Target: PTS EIIA type-1 domain-containing protein from Bacillales.

Target sequence: MFKKWFKKENKKQLDIYAPLSGKVFPLEEVPDPVFGQKMMGEGLAILPYDGQVFSPVDGEIVQVIKSKHAIGIRAHDGTEILIHVGLETVELKGEGFNVHIENGDTVKTGELIMTFDLEFIKQHAKDIITPIVITSSLNDTNKEYVVTDATEVKAADSILLTVKGQ

Starting minibinder sequence: MSEAARRALENYRANPARFVSYLLNFRPILQGLGERAKARLLKIVDLLERVLPDQPEAVAEMRELVERRDLDGFFELVARSKPQ

Predicted starting complex, target first:
């Protein structure tokens, strides 16, 4: 029981849990020239089954985008994660999104951080496929990013990606 | 580049103003990364070069702004380079 928290602190490994439930796709299959070429970092995409978004890590909210479609989170090891709901969803100007947290908030893995109206986003967005990217991977050549080979994930339960220190 | 990303880029080449607007919406995220974003911003300049083939001087200046880490100048120039 007590040995589990030592494992997180001392192993230079961060497990990133799925923030949404859905089907998993490689970023290369995302129909977007920025995310699909990993220009925002390593990661995966989730095609969501519902509109509930949970924190993938213990950490701090570093950015809630004004149009409410994207959230940036920093884990305690310095790993930075962007959850970007759908594609071109900035154009919805916050309609369909309900954000439960603010910049600077501390969050725990599995905490609900945002909800969105899945049917509204499906009708009005380019795509509901949701990139989950490690933006800190843009600068860090010493880390290994091990993605799940699962084809489906359950929010706050499935490990989506593991960051390993070298 | 994947086939999906290539098709998306071709759609933007037919509507470059839309691509410029799309990139500007990443500004808060990219500025939050600070100096870590440089290599990716250079790749974004490569995309802008392909989408704005009639503005090679603006694209060259965008690249220089990214190289010297002037992100405010970069995003301001991207905005001014938006086709009508």

All structures, and all judgements of whether a mutation raises, lowers or preserves binding, are computed rather than measured.

## Variant 1

Asn25→Tyr: essentially no change in predicted binding. In binder helix 2, Asn25 touches target Val90 and hydrogen-bonds to Glu91. The tyrosine gives up that bond but reaches target Ile65, His69 and His84, hydrogen-bonding to both histidines. The wider footprint brings no net benefit, and the starting design remains the reference, the best design so far and the basis of the next variant.

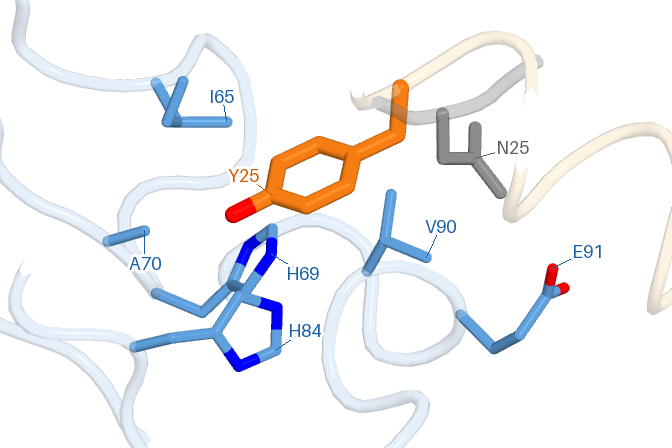
Asn25→Tyr, with the old side chain in gray, the new one in orange, and target residues including His69, His84, Val90 and Glu91 in blue. These views use one predicted model apiece and draw its polar contacts as dashes; the discussion ignores those that don't recur across predictions.

## Variant 2

If the binder carries Arg18→Tyr and Phe26→Ile, it is predicted to bind less strongly. Tyr18 makes no stable contact in place of the arginine's salt bridge to target Glu88. Also in helix 2, Ile26 only grazes target Val34 and Met40, whereas phenylalanine rests against both and against Phe35. Either loss could be responsible, and neither mutation is kept.

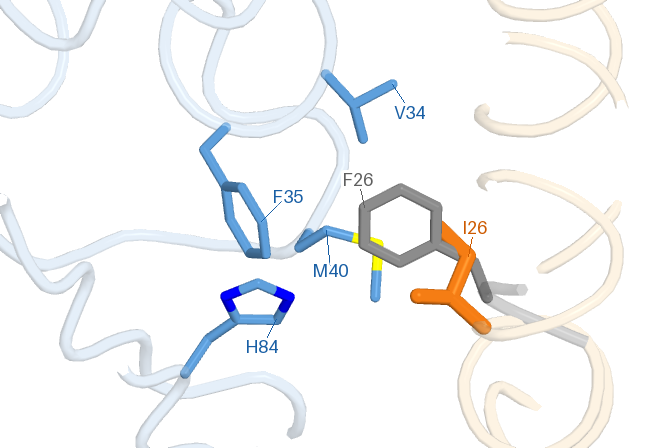
Phe26→Ile beside target Val34, Phe35, Met40 and His84.

## Variant 3

Phe26→Leu improves predicted affinity for the target. The leucine makes only glancing contact with target Val34, Met40 and His84, and binder Tyr22 loses its contact with target Glu88. These thinner contacts do not explain the gain. The variant becomes the reference.

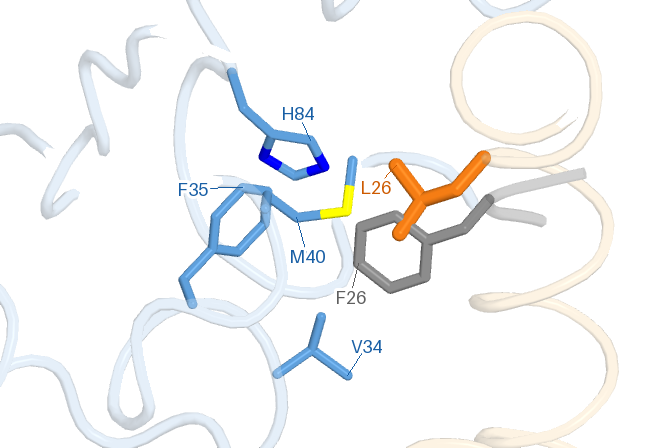
Phe26→Leu beside target Val34, Phe35, Met40 and His84.

## Variant 4

Leu9→Ala with Ile29→Leu in the binder weakens modelled binding. In helix 1, the short alanine scarcely reaches target Pro33, which binder Leu47 also ceases to cover. In helix 2, Leu29 retains target Ile65 and Leu82 but loses Met40. Poorer burial of nonpolar surface at either site is a plausible cause, and the reference is unchanged.

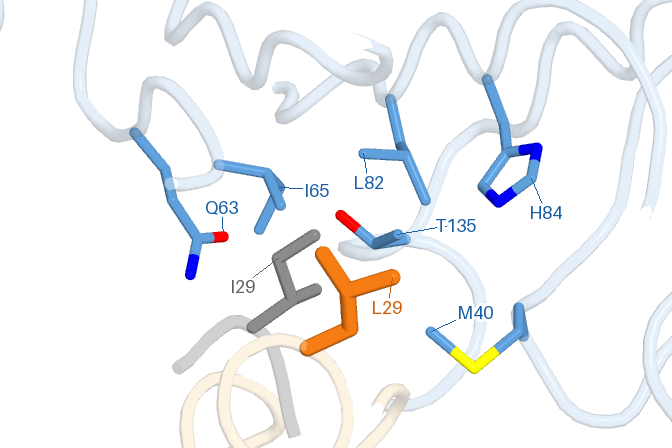
Ile29→Leu among target residues including Met40, Ile65 and Leu82.

## Variant 5

Tyr22→Leu with Lys43→Tyr: a far worse binder by prediction. Binder Tyr22 hydrogen-bonds to target Asp32 and lies against Asp32, Val34 and Phe35, of which leucine retains only Val34. In helix 3, Tyr43 touches target Met39 as the lysine does, but lacks its positive charge. Binder Ser2, Ile29 and Leu33 also lose contacts, suggesting a disturbance across the interface. The mutations' effects cannot be separated, and both are dropped.

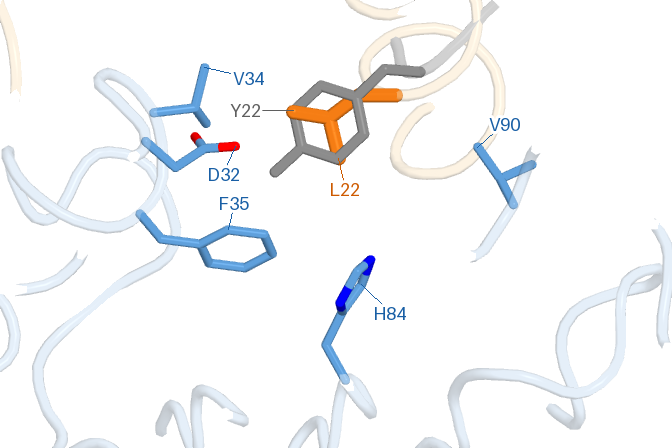
Tyr22→Leu near target Asp32, Val34 and Phe35.

## Variant 6

With Ala8→Phe, Arg40→Asp and Leu47→Tyr, the binder is expected to bind much less strongly. In helix 1, Phe8 extends the contact with target Asp32 to Pro31 and Pro33. In helix 3, Asp40 keeps target Leu138 but loses Met39, while Tyr47 retains the leucine's partners, target Pro33 and Met39. Binder Ser2 loses its hydrogen bond to the backbone of target Glu28. Crowding by the rings or the charge reversal could be at fault, and none of the three is kept.

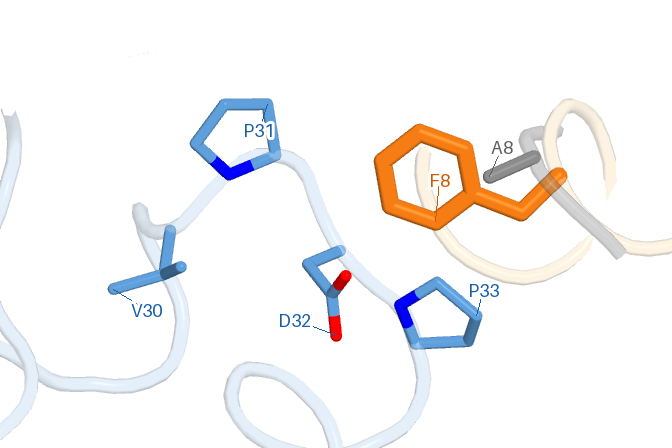
Ala8→Phe near target Pro31, Asp32 and Pro33, with the old binder overlaid on the new pose.

## Variant 7

Ala5→Met lowers computed affinity for the target. The alanine in binder helix 1 only brushes the surface, whereas methionine lies against target Asp32, Pro33, Gly36 and Gln37. Binder Met1 meanwhile loses contact with that glutamine. The added packing may not repay the cost of ordering a long, flexible side chain. The reference stands.

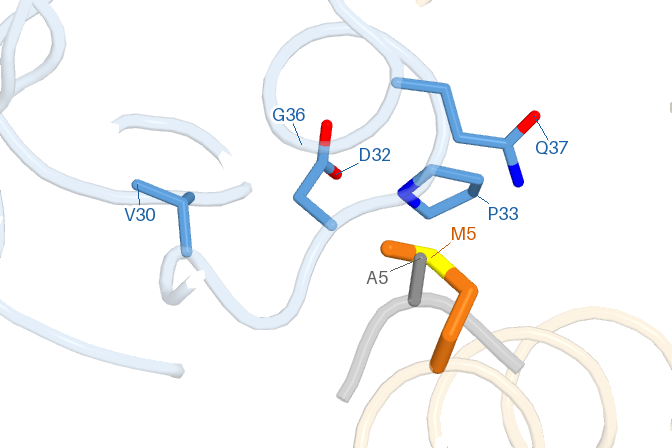
Ala5→Met beside target Asp32, Pro33, Gly36 and Gln37.

## Variant 8

Ala8→Val in the binder weakens predicted binding. Valine touches target Pro31 and Pro33 in addition to Asp32, the alanine's partner. Because this mutation comes alone, it suggests that helix 1 runs too close to the target here for a larger side chain, although valine's lower helix propensity may also matter. Ala8 is retained.

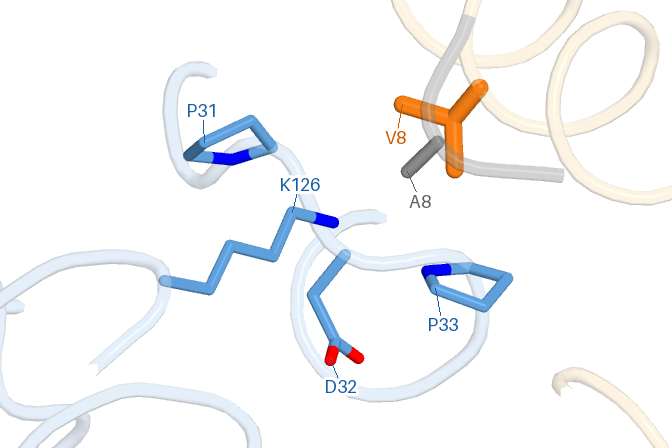
Ala8→Val with target Pro31, Asp32, Pro33 and Lys126.

## Variant 9

Ala5→Ile: a better predicted binder. Isoleucine replaces the alanine's light touches with packing against target Glu28, Pro33, Gly36 and Gln37. Binder Met1 loses target Gln37, just as in variant 7, so that loss does not distinguish the two. Shape probably does, since a compact, branched side chain can fill the space with less loss of freedom than methionine. Ile5 joins Leu26 in the reference.

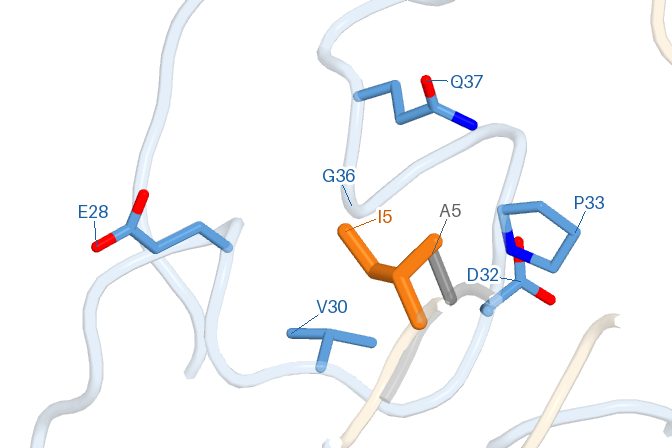
Ala5→Ile beside target Glu28, Pro33, Gly36 and Gln37.

## Variant 10

If Asn11→Tyr, Ser21→Thr and Arg36→Lys are introduced, the binder is predicted to bind more strongly. Binder Asn11 has no stable partner, but tyrosine reaches from helix 1 to target Glu88 and Lys126, hydrogen-bonding to the glutamate. In helix 2, Thr21 meets target Val90, where serine only skims Glu91. In helix 3, Lys36 preserves the contact with target Asn139. Binder Asn25 also gains hydrogen bonds to target Ser67 and His69. No single mutation can be credited, and all three enter the reference.

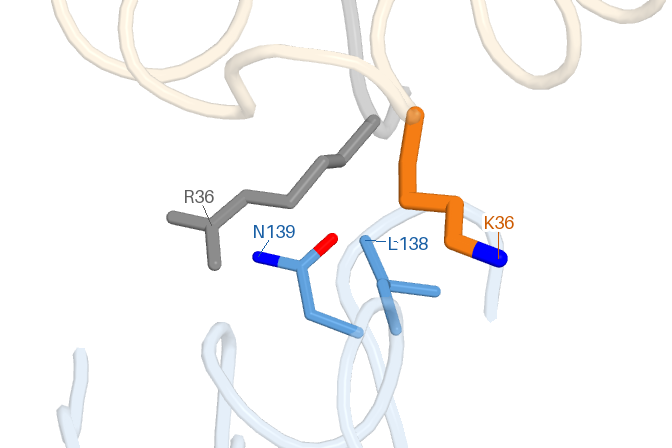
Arg36→Lys beside target Leu138 and Asn139.

## Variant 11

Ala14→Glu, Tyr22→Met and Arg50→Glu together leave predicted affinity about as it is. Binder positions 14 and 50 have no lasting contact with the target before or after. Met22 keeps target Val34 but loses Phe35 and the hydrogen bond to Asp32. Binder Leu26 now settles against target Phe35 and Met40, which may compensate. The mutations are not carried forward.

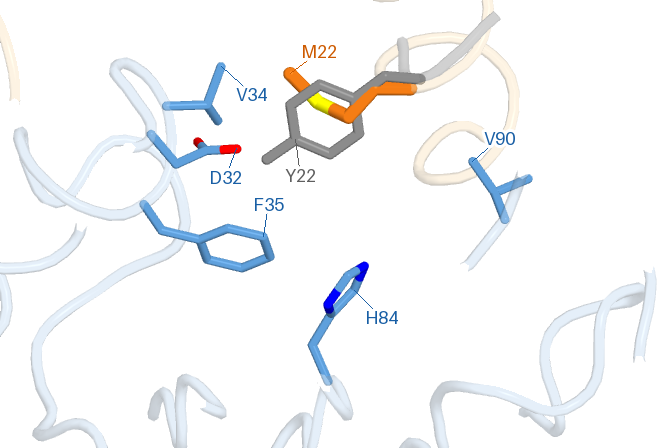
Tyr22→Met near target Asp32, Val34 and Phe35.

## Variant 12

Ala4→Met in the binder greatly weakens computed binding. Near the start of helix 1, alanine sits against target Pro31, and methionine reaches Glu29 as well. Farther away, binder Thr21, Ile29 and Leu33 lose contact with target Val90, Met40 and Leu138, respectively. The extra bulk may therefore unsettle the seating of helix 2. The reference keeps Ala4.

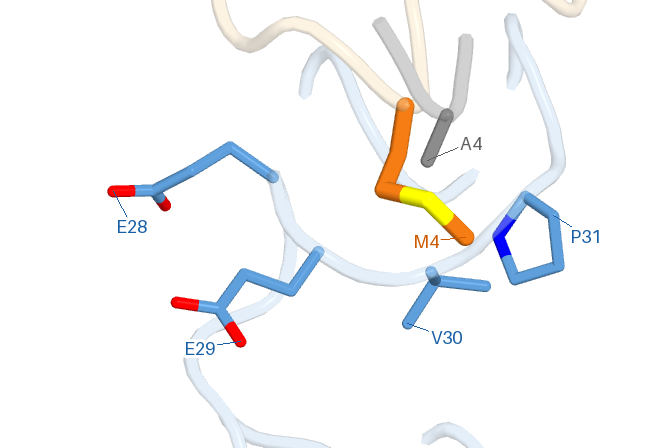
Ala4→Met with target Glu28, Glu29, Val30 and Pro31.

## Variant 13

Ala8→Leu with Leu9→Asp: a much poorer binder in the prediction. In the reference, these helix 1 residues cover target Pro31, Asp32 and Pro33. The variant cannot be placed reliably on the target, so its contacts are unknown. Bulk at position 8 may again be unfavorable, as may a carboxylate facing nonpolar target Pro33, next to acidic Asp32. Both mutations are discarded.

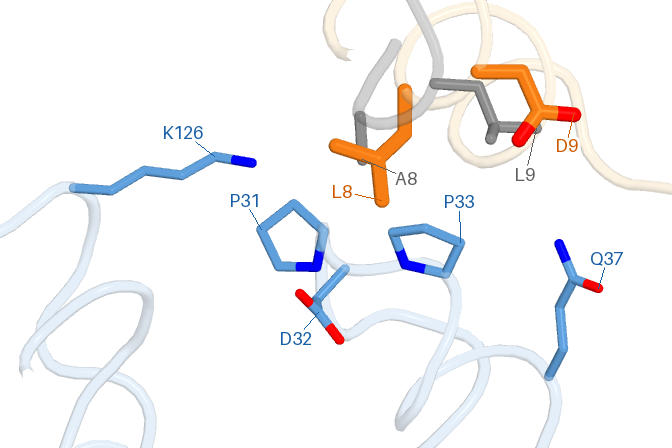
Ala8→Leu and Leu9→Asp with target residues including Pro31, Asp32 and Pro33.

## Variant 14

With Met1→Pro and Pro28→Ala, the binder is expected to bind less strongly. Neither residue at binder position 1 holds a contact with the target. In helix 2, the proline's packing against target Gln63 gives way to a hydrogen bond from the alanine backbone. Elsewhere, binder Tyr11 loses target Glu88 and binder Ala8 loses target Asp32, so the cost may be indirect. The reference is unchanged.

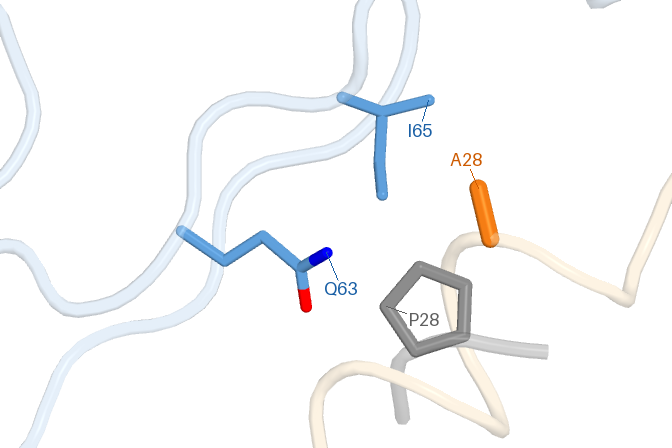
Pro28→Ala beside target Gln63 and Ile65.

## Variant 15

Tyr12→Arg with Lys43→Arg sharply reduces predicted affinity. In binder helix 1, Tyr12 lies against target Pro33 and Glu88 and hydrogen-bonds to the latter. Arginine keeps both partners and forms salt bridges to target Asp32 and Glu88. Binder Arg43 still touches target Met39, but binder Arg40 loses that residue, and binder Arg18 loses its packing against target Glu88. The salt bridges may not offset desolvation and competition among neighboring arginines, although neither mutation is tested alone. Neither is kept.

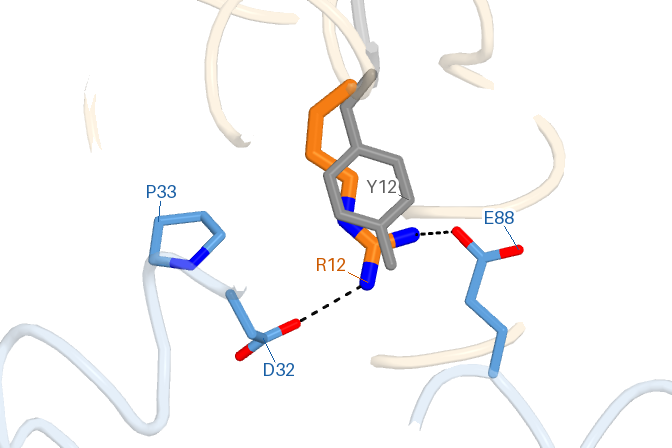
Tyr12→Arg with target Asp32, Pro33 and Glu88.

## Variant 16

Tyr22→Met alone in the binder leaves modelled binding about the same. As in variant 11, methionine retains only target Val34, while binder Leu26 gains target Phe35 and Met40. The hydrogen bond to target Asp32 thus appears dispensable in this background, and its loss alone is unlikely to explain variant 5. The reference keeps Tyr22.

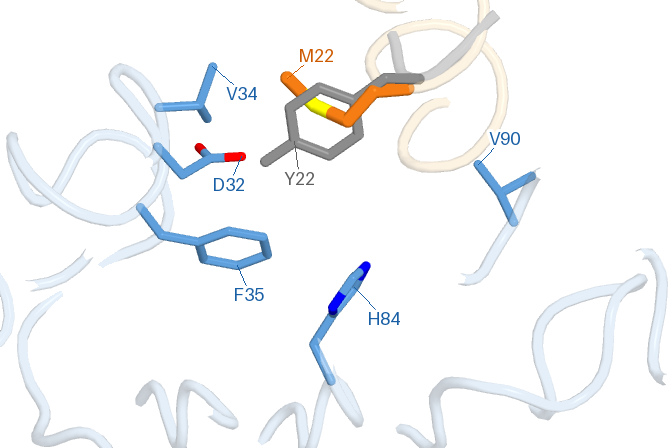
Tyr22→Met with target Asp32, Val34, Phe35, His84 and Val90.

## Variant 17

Leu26→Phe with Arg40→His: a better binder by prediction. Binder Leu26 only grazes target His84, whereas the restored phenylalanine lies against Val34, Phe35 and Met40. In helix 3, His40 keeps target Leu138, exchanges Met39 for Met40, and hydrogen-bonds to the backbone of Thr135 instead of Met39. The binder shifts on the target, and its Tyr11 loses the hydrogen bond to target Glu88. Since leucine is favored in variant 3, the gain may come from the histidine or from a changed setting for the ring. Both mutations are kept.

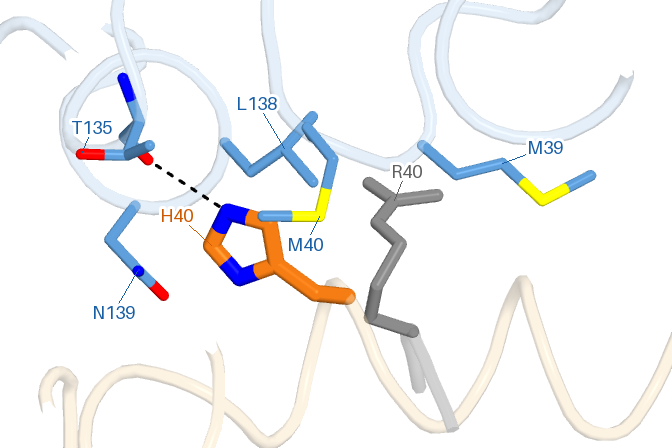
Arg40→His among target Met39, Met40, Thr135, Leu138 and Asn139.

## Final design and target preferences

Variant 17 is the best design overall, with a confidently modelled interface and far better predicted binding than the start. It differs from the start by Ala5→Ile, Asn11→Tyr, Ser21→Thr, Arg36→Lys and Arg40→His.

Final sequence: MSEAIRRALEYYRANPARFVTYLLNFRPILQGLGEKAKAHLLKIVDLLERVLPDQPEAVAEMRELVERRDLDGFFELVARSKPQ

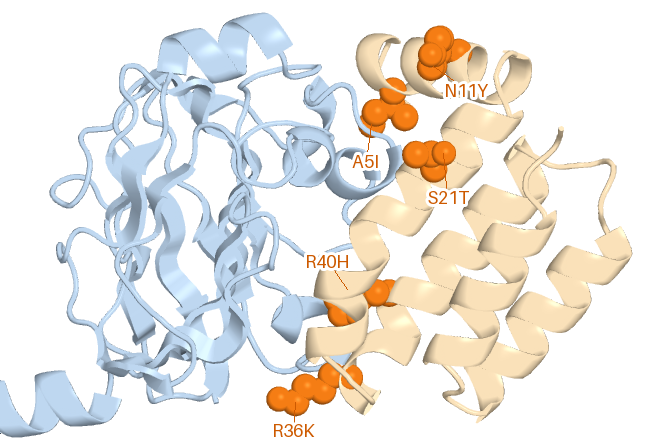
The final complex, with the target in pale blue, the binder in pale orange, and side chains that differ from the start as orange spheres.

The predictions favor a close, largely nonpolar fit of binder helix 1 along target Glu28 to Gln37. This means alanine at positions 4 and 8, isoleucine at 5, and Leu9 and Tyr12 over target Pro33. In helix 2, hydrophobic residues at 26, 29 and 30 cover target Val34, Phe35, Met40, Ile65 and Leu82. Leucine and phenylalanine at 26 each appear in an improved variant, and position 22 accepts tyrosine or methionine. From helix 3, Lys43 and Leu47 cover target Met39.

Around this core, the favored design offers hydrogen-bond donors and positive charges to acidic residues: binder Tyr12 and Arg18 to target Glu88, binder Arg18 and Asn25 to target Glu91, and binder Lys36 to target Glu80. Binder Tyr11, Thr21 and Lys36 are supported only as a group, and His40 only alongside Phe26.

The predictions disfavor methionine at binder positions 4 and 5 and enlargement at 8. Aspartate at 9 or 40, arginine at 12, and replacement of Arg18, Pro28, Ile29 or Lys43 are also suspect, though seen only in combinations. Additional contacts often fail to improve predicted binding, so side chains are best matched to the available space, avoiding bulk that unsettles the rest of the interface.